# A helical minibinder against a bacterial protein tyrosine phosphatase

The surface that the binder covers on this bacterial protein tyrosine phosphatase is built mainly from two helical segments and an adjoining loop. One helix presents acidic side chains at one end, hydrophobic ones in the middle and small hydroxyl-bearing ones further along. Beside it, the other segment contributes histidines and a valine before running into the loop.

The target sequence is: MPTKLLFVCSRNRKRSLTAEHVFAHEPHYAVRSAGTEAGARTKLTPGLLGWADVVFVMEIKHRDWIQRRYSDLVANKPLVNLLVADNYACMDEELVDILISRVTTYLSEP

The starting design, a minibinder of 71 residues, is: MSVAEIVRRIREELKAVKNPYIRRFALKILEKVEEEGFGNLTPESLERLRQLYRILPHLAEPWREAARAAQ

This is the structural model for those sequences.
């Protein structure tokens, strides 16, 4: 069974969508993305949080947003802040490299 | 074994990596290792190579050789 990764930013149009696209090429992962804002491309739902084995957020405000609303759904799973600022276009090469570096560093740690 | 030999072996193995984003990322790391070291791996370069091993465990032999060379 693949490990289920959920990537979350504000609007799900740049950072989290880039992460989904990059990691969807890996056969060992099932990958989805969402946004916290009402107008997001895919709005974050309790169903997505329940589905995920690991939740990656781009900023502390996204982690806080999830914890305020859905603390029970994330209490027993990693909720990881990647510290990726809203400075990049979707699929920007530097963004891709930052995401690969930080996600794989987390996933390779014991 | 030399850093150049280690990098050459890793570069050859990267040809089998299907994810183009991972492959490009790995090649950039190897370029930085080549720029930084000609005799011994730096702690920074070794950490970069360790990161590749975690992503690409089928490349374990070259990474293990690099780690041993740094010890």
């Amino acid at each position: 069974m693949p490990t289920k990764l959920l990537f979350v930013c504000s609007r799900n149009r740049k950072r989290s969508l880039t992460a989904e696209h990059v990691f969807a090429h890996e056969p060992h992962y099932a990958v989805r993305s969402a946004g916290t804002e009402a107008g997001a491309r895919t709005k974050l739902t309790p169903g997505l949080l329940g589905w995920a084995d690991v939740v990656f957020v781009m900023e502390i405000k996204h982690r806080d947003w999830i914890q305020r609303r859905y603390s029970d759904l994330v209490a027993n799973k990693p909720l990881v802040n990647l510290l990726v600022a809203d400075n990049y276009a979707c699929m920007d090469e530097e963004l891709v490299d930052i995401l690969i570096s930080r996600v794989t560093t987390y996933l390779s740690e014991p | 074994m030399s850093v150049a030999e280690i990098v050459r072996r890793i570069r050859e193995e990267l040809k089998a990596v299907k994810n183009p984003y991972i492959r490009r990322f790995a090649l950039k790391i190897l370029e930085k290792v080549e720029e930084e070291g000609f005799g011994n791996l730096t702690p920074e370069s070794l950490e970069r190579l360790r990161q590749l091993y975690r992503i690409l465990p089928h490349l374990a032999e070259p990474w293990r050789e690099a780690a041993r060379a740094a010890q």

All structures here are predicted, and every binding outcome is inferred from them rather than measured.

In the starting model, binder N19, in the loop before helix 2, meets target V22, H25 and E26. From helix 2, Y21 and F25 cover the region around target V96 and I100, while R24 and K28 pair with target E93 and D97. From helix 3, Q51, R54 and I55 reach the target between S101 and S108. Each round mutates the parent sequence, meaning the best design so far, and is judged against it.

## The central face and its margins

Carrying R24K+Q51L, the predicted complex of round 1 appears about as stable as that of the parent sequence, which stays in place. Binder K24 keeps the salt bridge to target E93 but not to D97. L51 only grazes target S101 and T105, to which the glutamine was hydrogen-bonded. These particular polar contacts therefore seem dispensable.

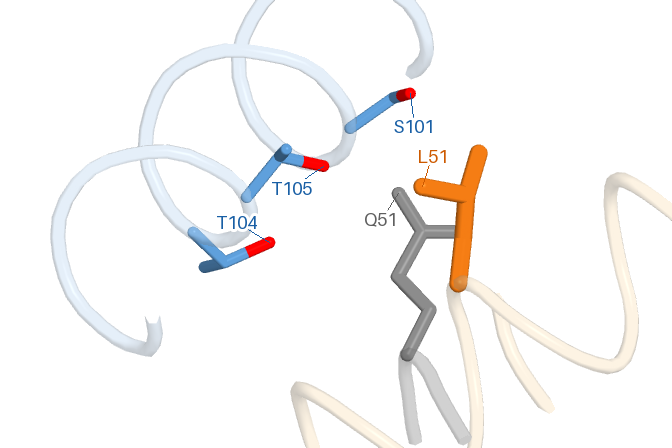
Q51L beside target S101, T104 and T105, with the old side chain in gray, the new one in orange and target residues in blue. Only one of the repeated predictions is pictured each time, with dashes for its possible hydrogen bonds; the text follows the consensus of the predictions, so the two can differ.

According to the prediction, the Y21L+Q51R variant of round 2 binds worse than the parent sequence. Binder Y21 hydrogen-bonds to target H21 and lies against H21, V22, H25, M91 and V96, whereas leucine reaches only V22 and V96. Binder R51 merely brushes target S101. Since round 1 tolerates the loss of the glutamine, the missing aromatic ring and hydroxyl are the likelier cause, although the arginine may contribute.

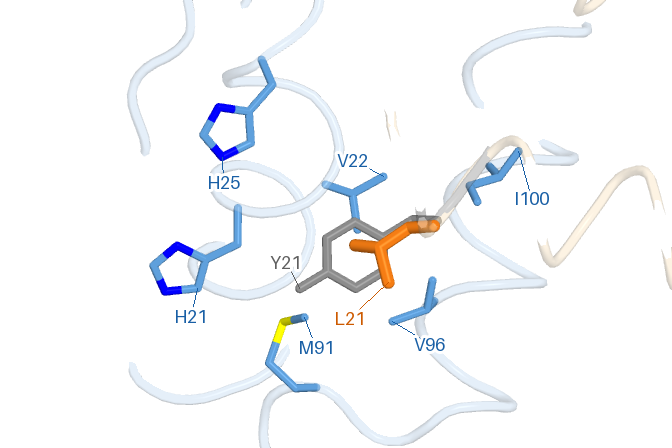
Y21L among target H21, V22, H25, M91, V96 and I100.

With N19D+F25I in round 3, predicted binding weakens sharply, and the binder can no longer be placed reliably. In the parent, N19 hydrogen-bonds to target E26 and the backbone of V22, while F25 rests on target D97, I100 and S101. Aspartate lacks the amide donor and would bring negative charge toward E26, and isoleucine lacks the broad ring. Either change could be responsible.

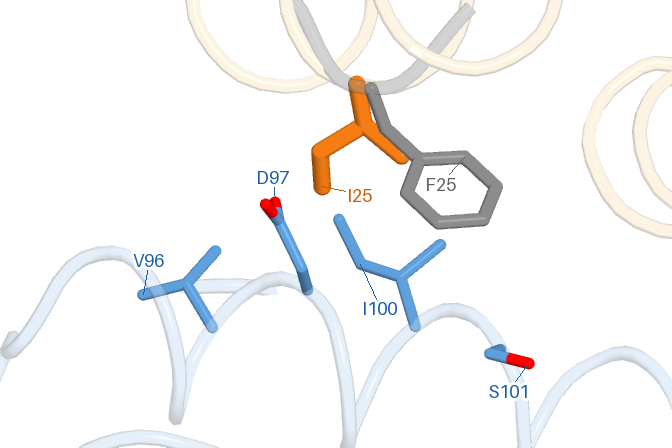
F25I with target V96, D97, I100 and S101, the variant superposed on the parent's pose.

## The binder's connecting loop and helix 3

Carrying T42S+H58M, the modelled complex of round 4 appears as stable as the parent's. Neither binder position holds a steady contact before or after mutation. Elsewhere, binder K28 stops packing against target E93 and Q51 loses its hydrogen bond to target T105, at no evident cost.

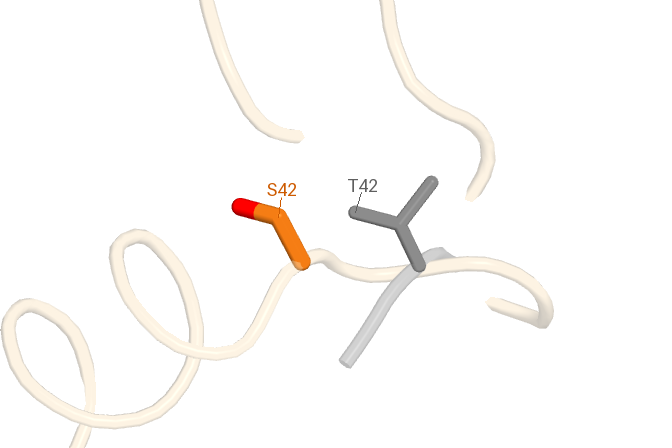
T42S, with the parent superposed on the new pose and no target residue near enough to draw.

Round 5's T42S+R64L variant is predicted to bind much as the parent sequence does. Binder position 64, like 42, makes no lasting contact with either side chain, and the bond from binder Q51 to target T105 again lapses harmlessly. Neither this pair of mutations nor the previous one is carried forward.

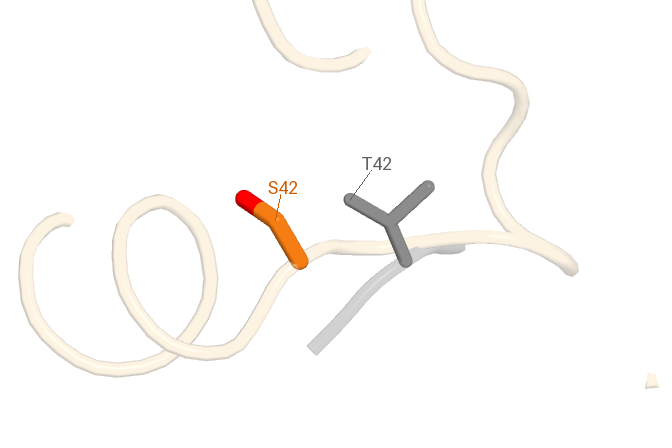
T42S in round 5, with the parent overlaid on the new pose and no target residue within drawing range.

## Helix 2, its preceding loop and the acidic patch

With N19D+F25H in round 6, computed binding weakens greatly, leaving no dependable pose. Histidine keeps a ring at binder position 25, but a smaller, more polar one that may suit target I100 poorly. The recurrence of N19D casts suspicion on a carboxylate near target E26, though both rounds containing it also replace F25.

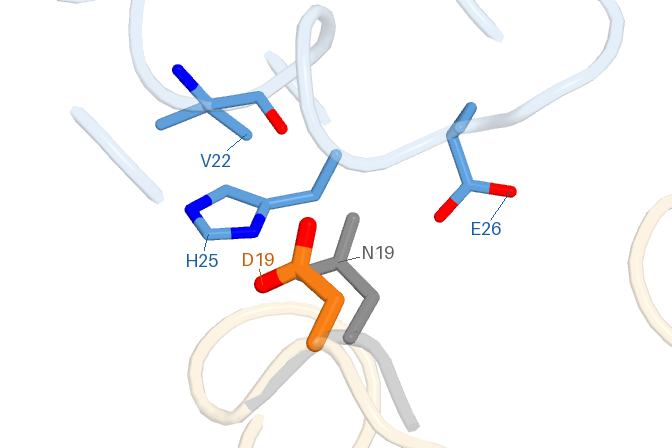
N19D with target V22, H25 and E26, the variant superposed on the parent's pose.

Carrying R24K+F25Y, the predicted complex of round 7 appears about as stable as the parent's, and the mutations are not kept. Binder Y25 covers target D97, I100 and S101 just as phenylalanine does, and K24 again bridges to target E93 alone. Conserving the aromatic ring and the positive charge seems sufficient.

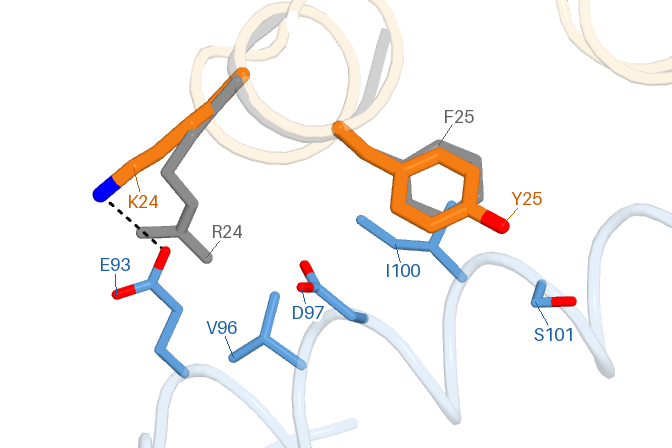
F25Y and R24K facing target E93, V96, D97, I100 and S101.

According to the prediction, round 8's R24A+K28D variant binds far worse than the parent sequence. No trustworthy pose emerges. Both original binder residues form salt bridges with target E93 and D97, so removing one charge and reversing the other plausibly turns attraction to this acidic patch into repulsion.

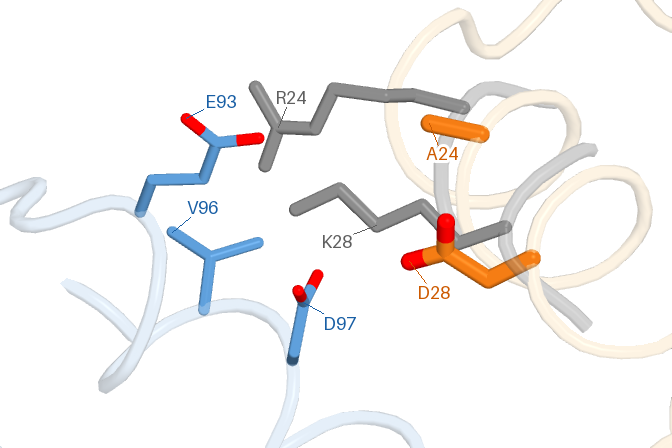
K28D and R24A near target E93, V96 and D97, the variant overlaid on the parent's pose.

With K28S+Q51G in round 9, modelled binding weakens. Serine, short and uncharged, gives up the lysine's salt bridges, and binder R24 stops packing against target E93. G51 only skims target T104 and S108. Lost charge pairing is a likely cause, but glycine may also loosen helix 3.

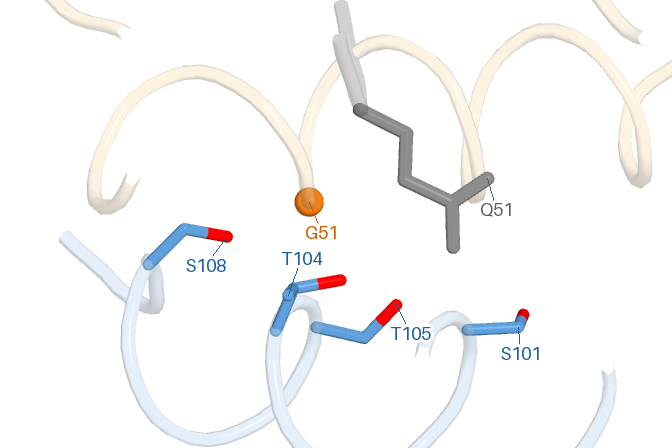
Q51G beside target S101, T104, T105 and S108.

Carrying K28I+I55V, the computed complex of round 10 appears less stable than the parent's. Binder V55 still rests on target T104, and R54 gains a hydrogen bond to target T105, but I28 makes no lasting contact. As in round 9, the evidence points toward the lysine's salt bridges.

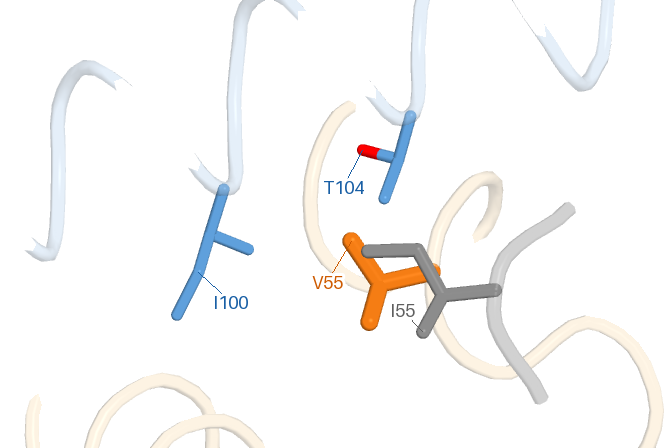
I55V beside target I100 and T104.

## The surface around target I100

The F25Y+P62Q variant of round 11 is predicted to bind no differently from the parent sequence, which is retained. Tyrosine again reproduces the phenylalanine's contacts with target D97, I100 and S101. Binder position 62 does not steadily engage the target as either proline or glutamine in these models.

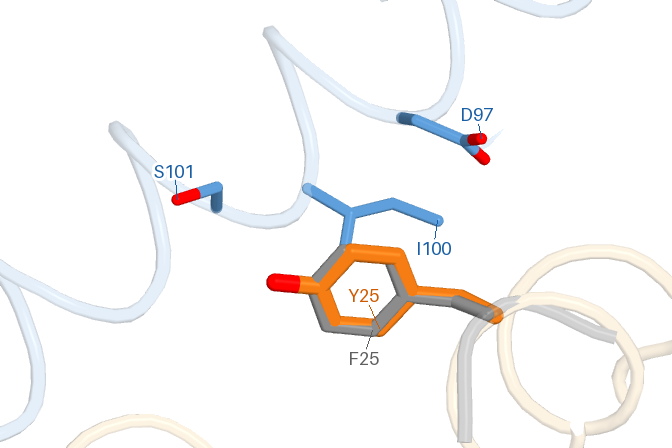
F25Y against target D97, I100 and S101.

With F25V+Q51A in round 12, expected binding weakens. Binder V25 touches target D97 and I100 but falls short of S101, and A51 cannot replace the glutamine's hydrogen bonds. Both mutations thus withdraw contact from target S101. Given the tolerance of leucine at binder position 51, the lost ring is the stronger suspect.

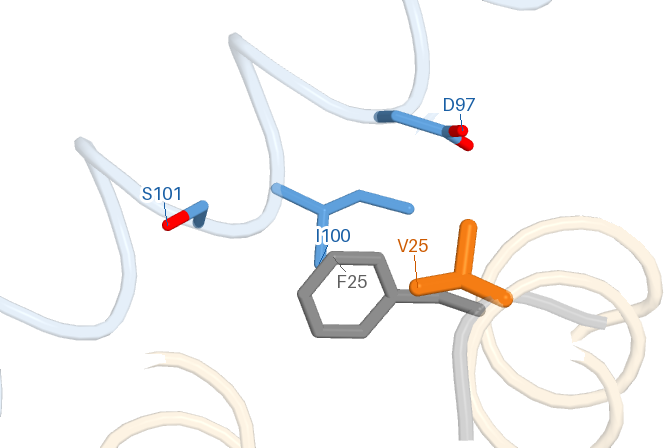
F25V against target D97, I100 and S101.

## Charged and polar positions in and around the interface

Carrying E13Q+E31R, the predicted complex of round 13 appears more stable than the parent's, and this variant becomes the parent sequence. The contacts do not explain the gain. Neither binder position 13, in helix 1, nor 31, in helix 2, steadily touches the target, while K28 loses its packing against target E93 and Q51 its bond to target T105. One possibility is that a more positive binder is better suited, at long range, to an acidic site.

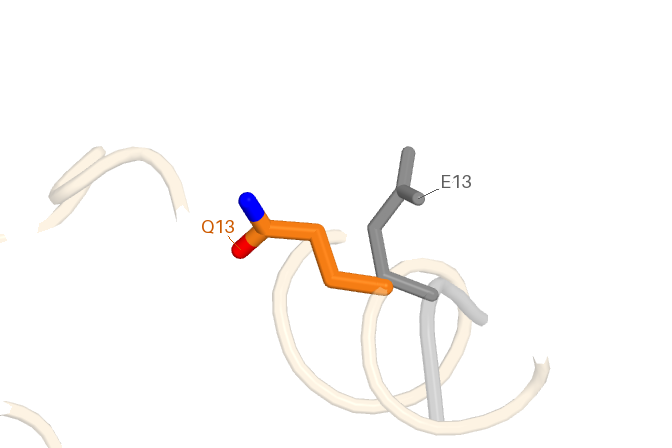
E13Q, with no target residue close enough to be shown.

According to the prediction, round 14's P20E+K28E variant binds worse than the new parent sequence. Binder P20 lies against target H25 and K28 bridges to target E93 and D97, but neither glutamate holds a contact. The pose shifts, and binder N19 and Y21 also lose their packing against target H25. Charge repulsion is a reasonable explanation, perhaps compounded by losing the proline at the start of helix 2.

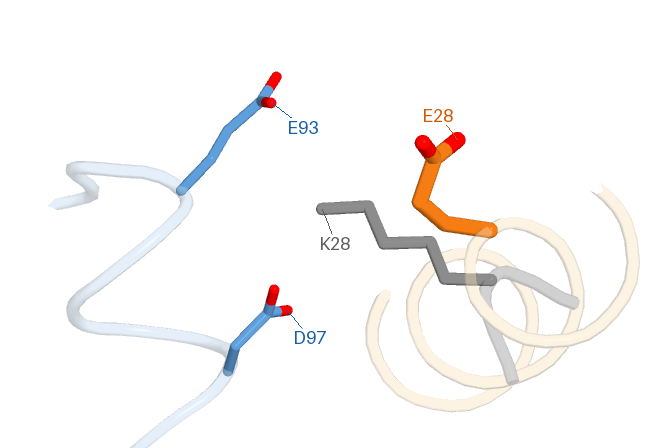
K28E opposite target E93 and D97.

With N19H+Q51Y in round 15, predicted binding weakens severely, and the binder's placement becomes uncertain. Bulky rings replace the amides that hydrogen-bond to target V22 and E26 (from position 19) and to target S101 (from position 51). Binder F25 is intact this time, which strengthens the inference that N19 matters in its own right, although Y51 cannot be cleared.

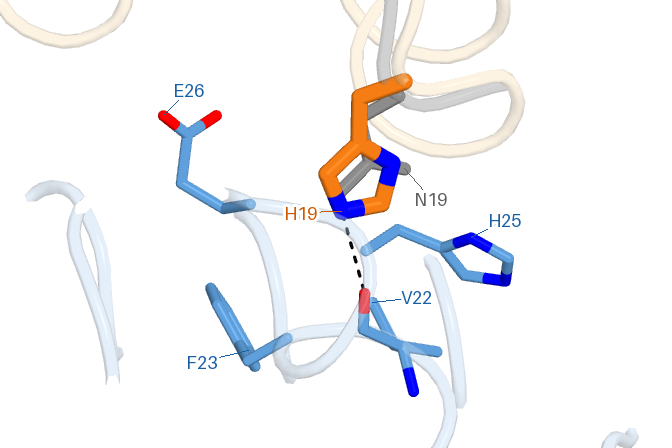
N19H near target V22, F23, H25 and E26.

Carrying F25E+R54H, the modelled complex of round 16 appears far less stable than the parent's. Binder E25 still touches target D97 and I100, but loses S101 and sets its negative charge beside that of D97. H54 keeps the arginine's contact with target S108 and adds a hydrogen bond to it. The penalty therefore probably comes from exchanging an aromatic ring for a repelled carboxylate.

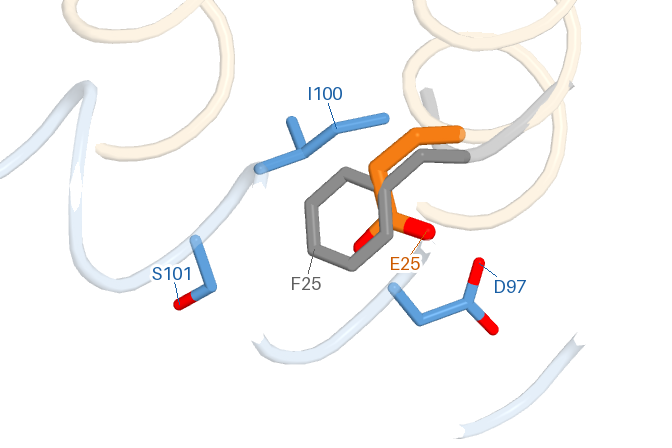
F25E beside target D97, I100 and S101.

Round 17's F25V+K28L variant is predicted to bind much worse than the parent sequence. It finds no reliable orientation, having lost both the ring over target I100 and the charge facing target E93 and D97. Earlier variants with valine at binder position 25 or a neutral residue at 28 suffer less, which suggests that the two losses compound.

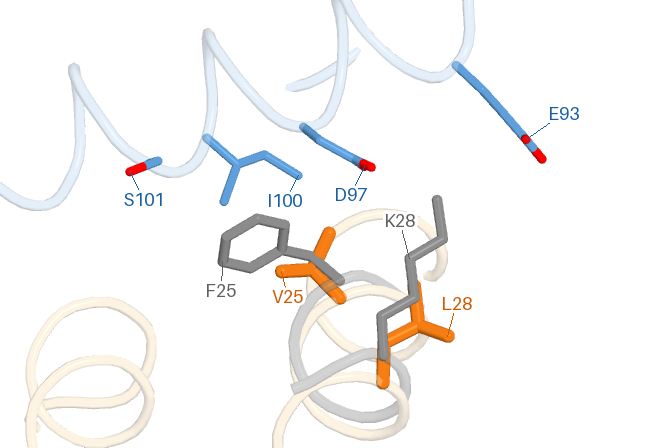
F25V and K28L with target E93, D97, I100 and S101.

## The far end of helix 3

With P62Q+E65S in round 18, predicted binding improves greatly, and the variant becomes the parent sequence. Neither binder position made a steady contact before. Q62 now lies against target H28, forms a backbone hydrogen bond with it and also bonds to target Y29, while S65 grazes H28. Binder W63 gains a hydrogen bond to target E26, and Q51 gains bonds to target T105 and the S101 backbone, although R24 loses its bridge to target D97.

Replacing a proline restores a backbone amide and may let helix 3 settle along the target loop. Yet P62Q brings no gain alongside F25Y in round 11. The benefit may therefore come from removing binder E65, or from that change acting together with Q62 and the mutations of round 13.

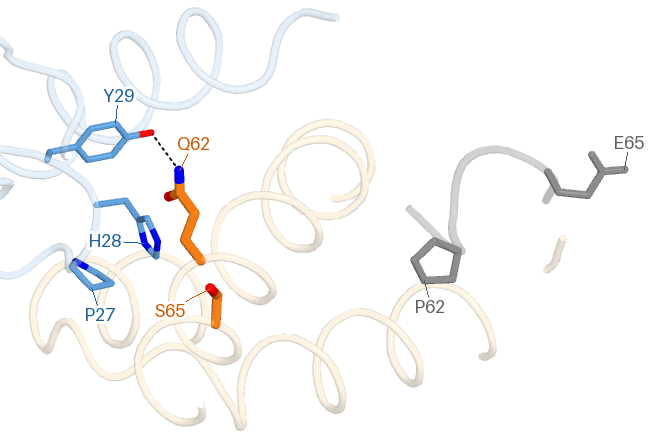
P62Q and E65S with target P27, H28 and Y29, the previous binder superposed on the new pose.

Carrying L59R+A66L, the computed complex of round 19 appears far less stable than the parent's. In the parent, L59 rests on target T104 and A66 on target P27, and neither replacement keeps its contact. Binder Q62 loses the backbone bond with target H28, and Q51 loses its newly gained bonds. A long charged residue and a bulkier hydrophobic one may together prevent helix 3 from seating closely, though their shares cannot be separated.

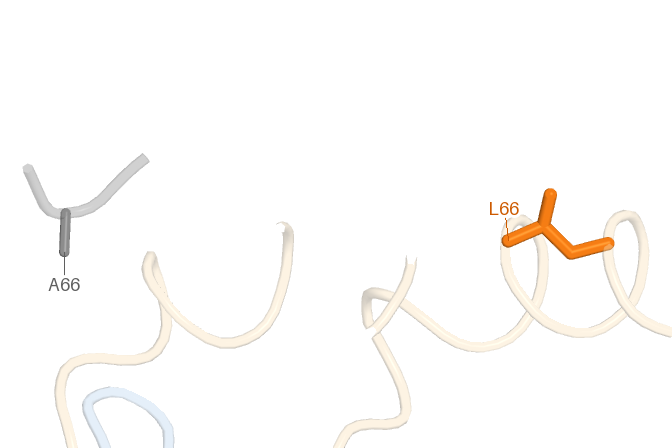
A66L, with the parent superposed on the new pose and no target residue near enough to draw.

## The interface as a whole

The best design overall is that of round 18. It carries E13Q+E31R+P62Q+E65S and is predicted to bind far better than the starting design, through a confidently modelled interface.

Its sequence is: MSVAEIVRRIREQLKAVKNPYIRRFALKILRKVEEEGFGNLTPESLERLRQLYRILPHLAEQWRSAARAAQ

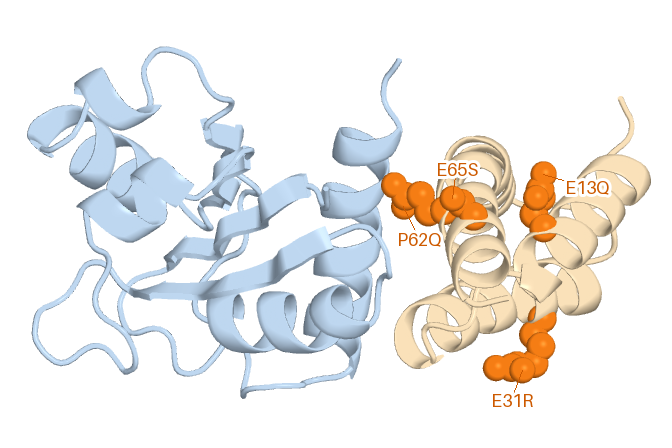
The whole final complex, with the target in pale blue, the binder in pale orange and side chains that differ from the start as orange spheres.

Because the mutations come in pairs, the preferences of single positions remain inferences. The predictions favor a compact amide at binder position 19, bonding to target V22 and E26, and large aromatic residues over target V96 and I100: tyrosine at 21, and phenylalanine or tyrosine at 25. Opposite target E93 and D97 they favor positive charge, with lysine at binder position 28 and either arginine or lysine at 24. A less acidic binder surface outside the contact area also appears helpful.

Along helix 3, the predictions favor close contact with the target from P27 to Y29, obtained with glutamine at binder position 62 and serine at 65, and supported by W63. Leucine at binder position 59 and a small residue at 66 appear to suit that fit. Binder Q51 adds hydrogen bonds, although leucine is tolerated there in the starting design. The models disfavor acidic residues at binder positions 19, 25 and 28, smaller side chains in place of the aromatics, loss of the charge at 28, and added charge and bulk where helix 3 meets target T104 and P27.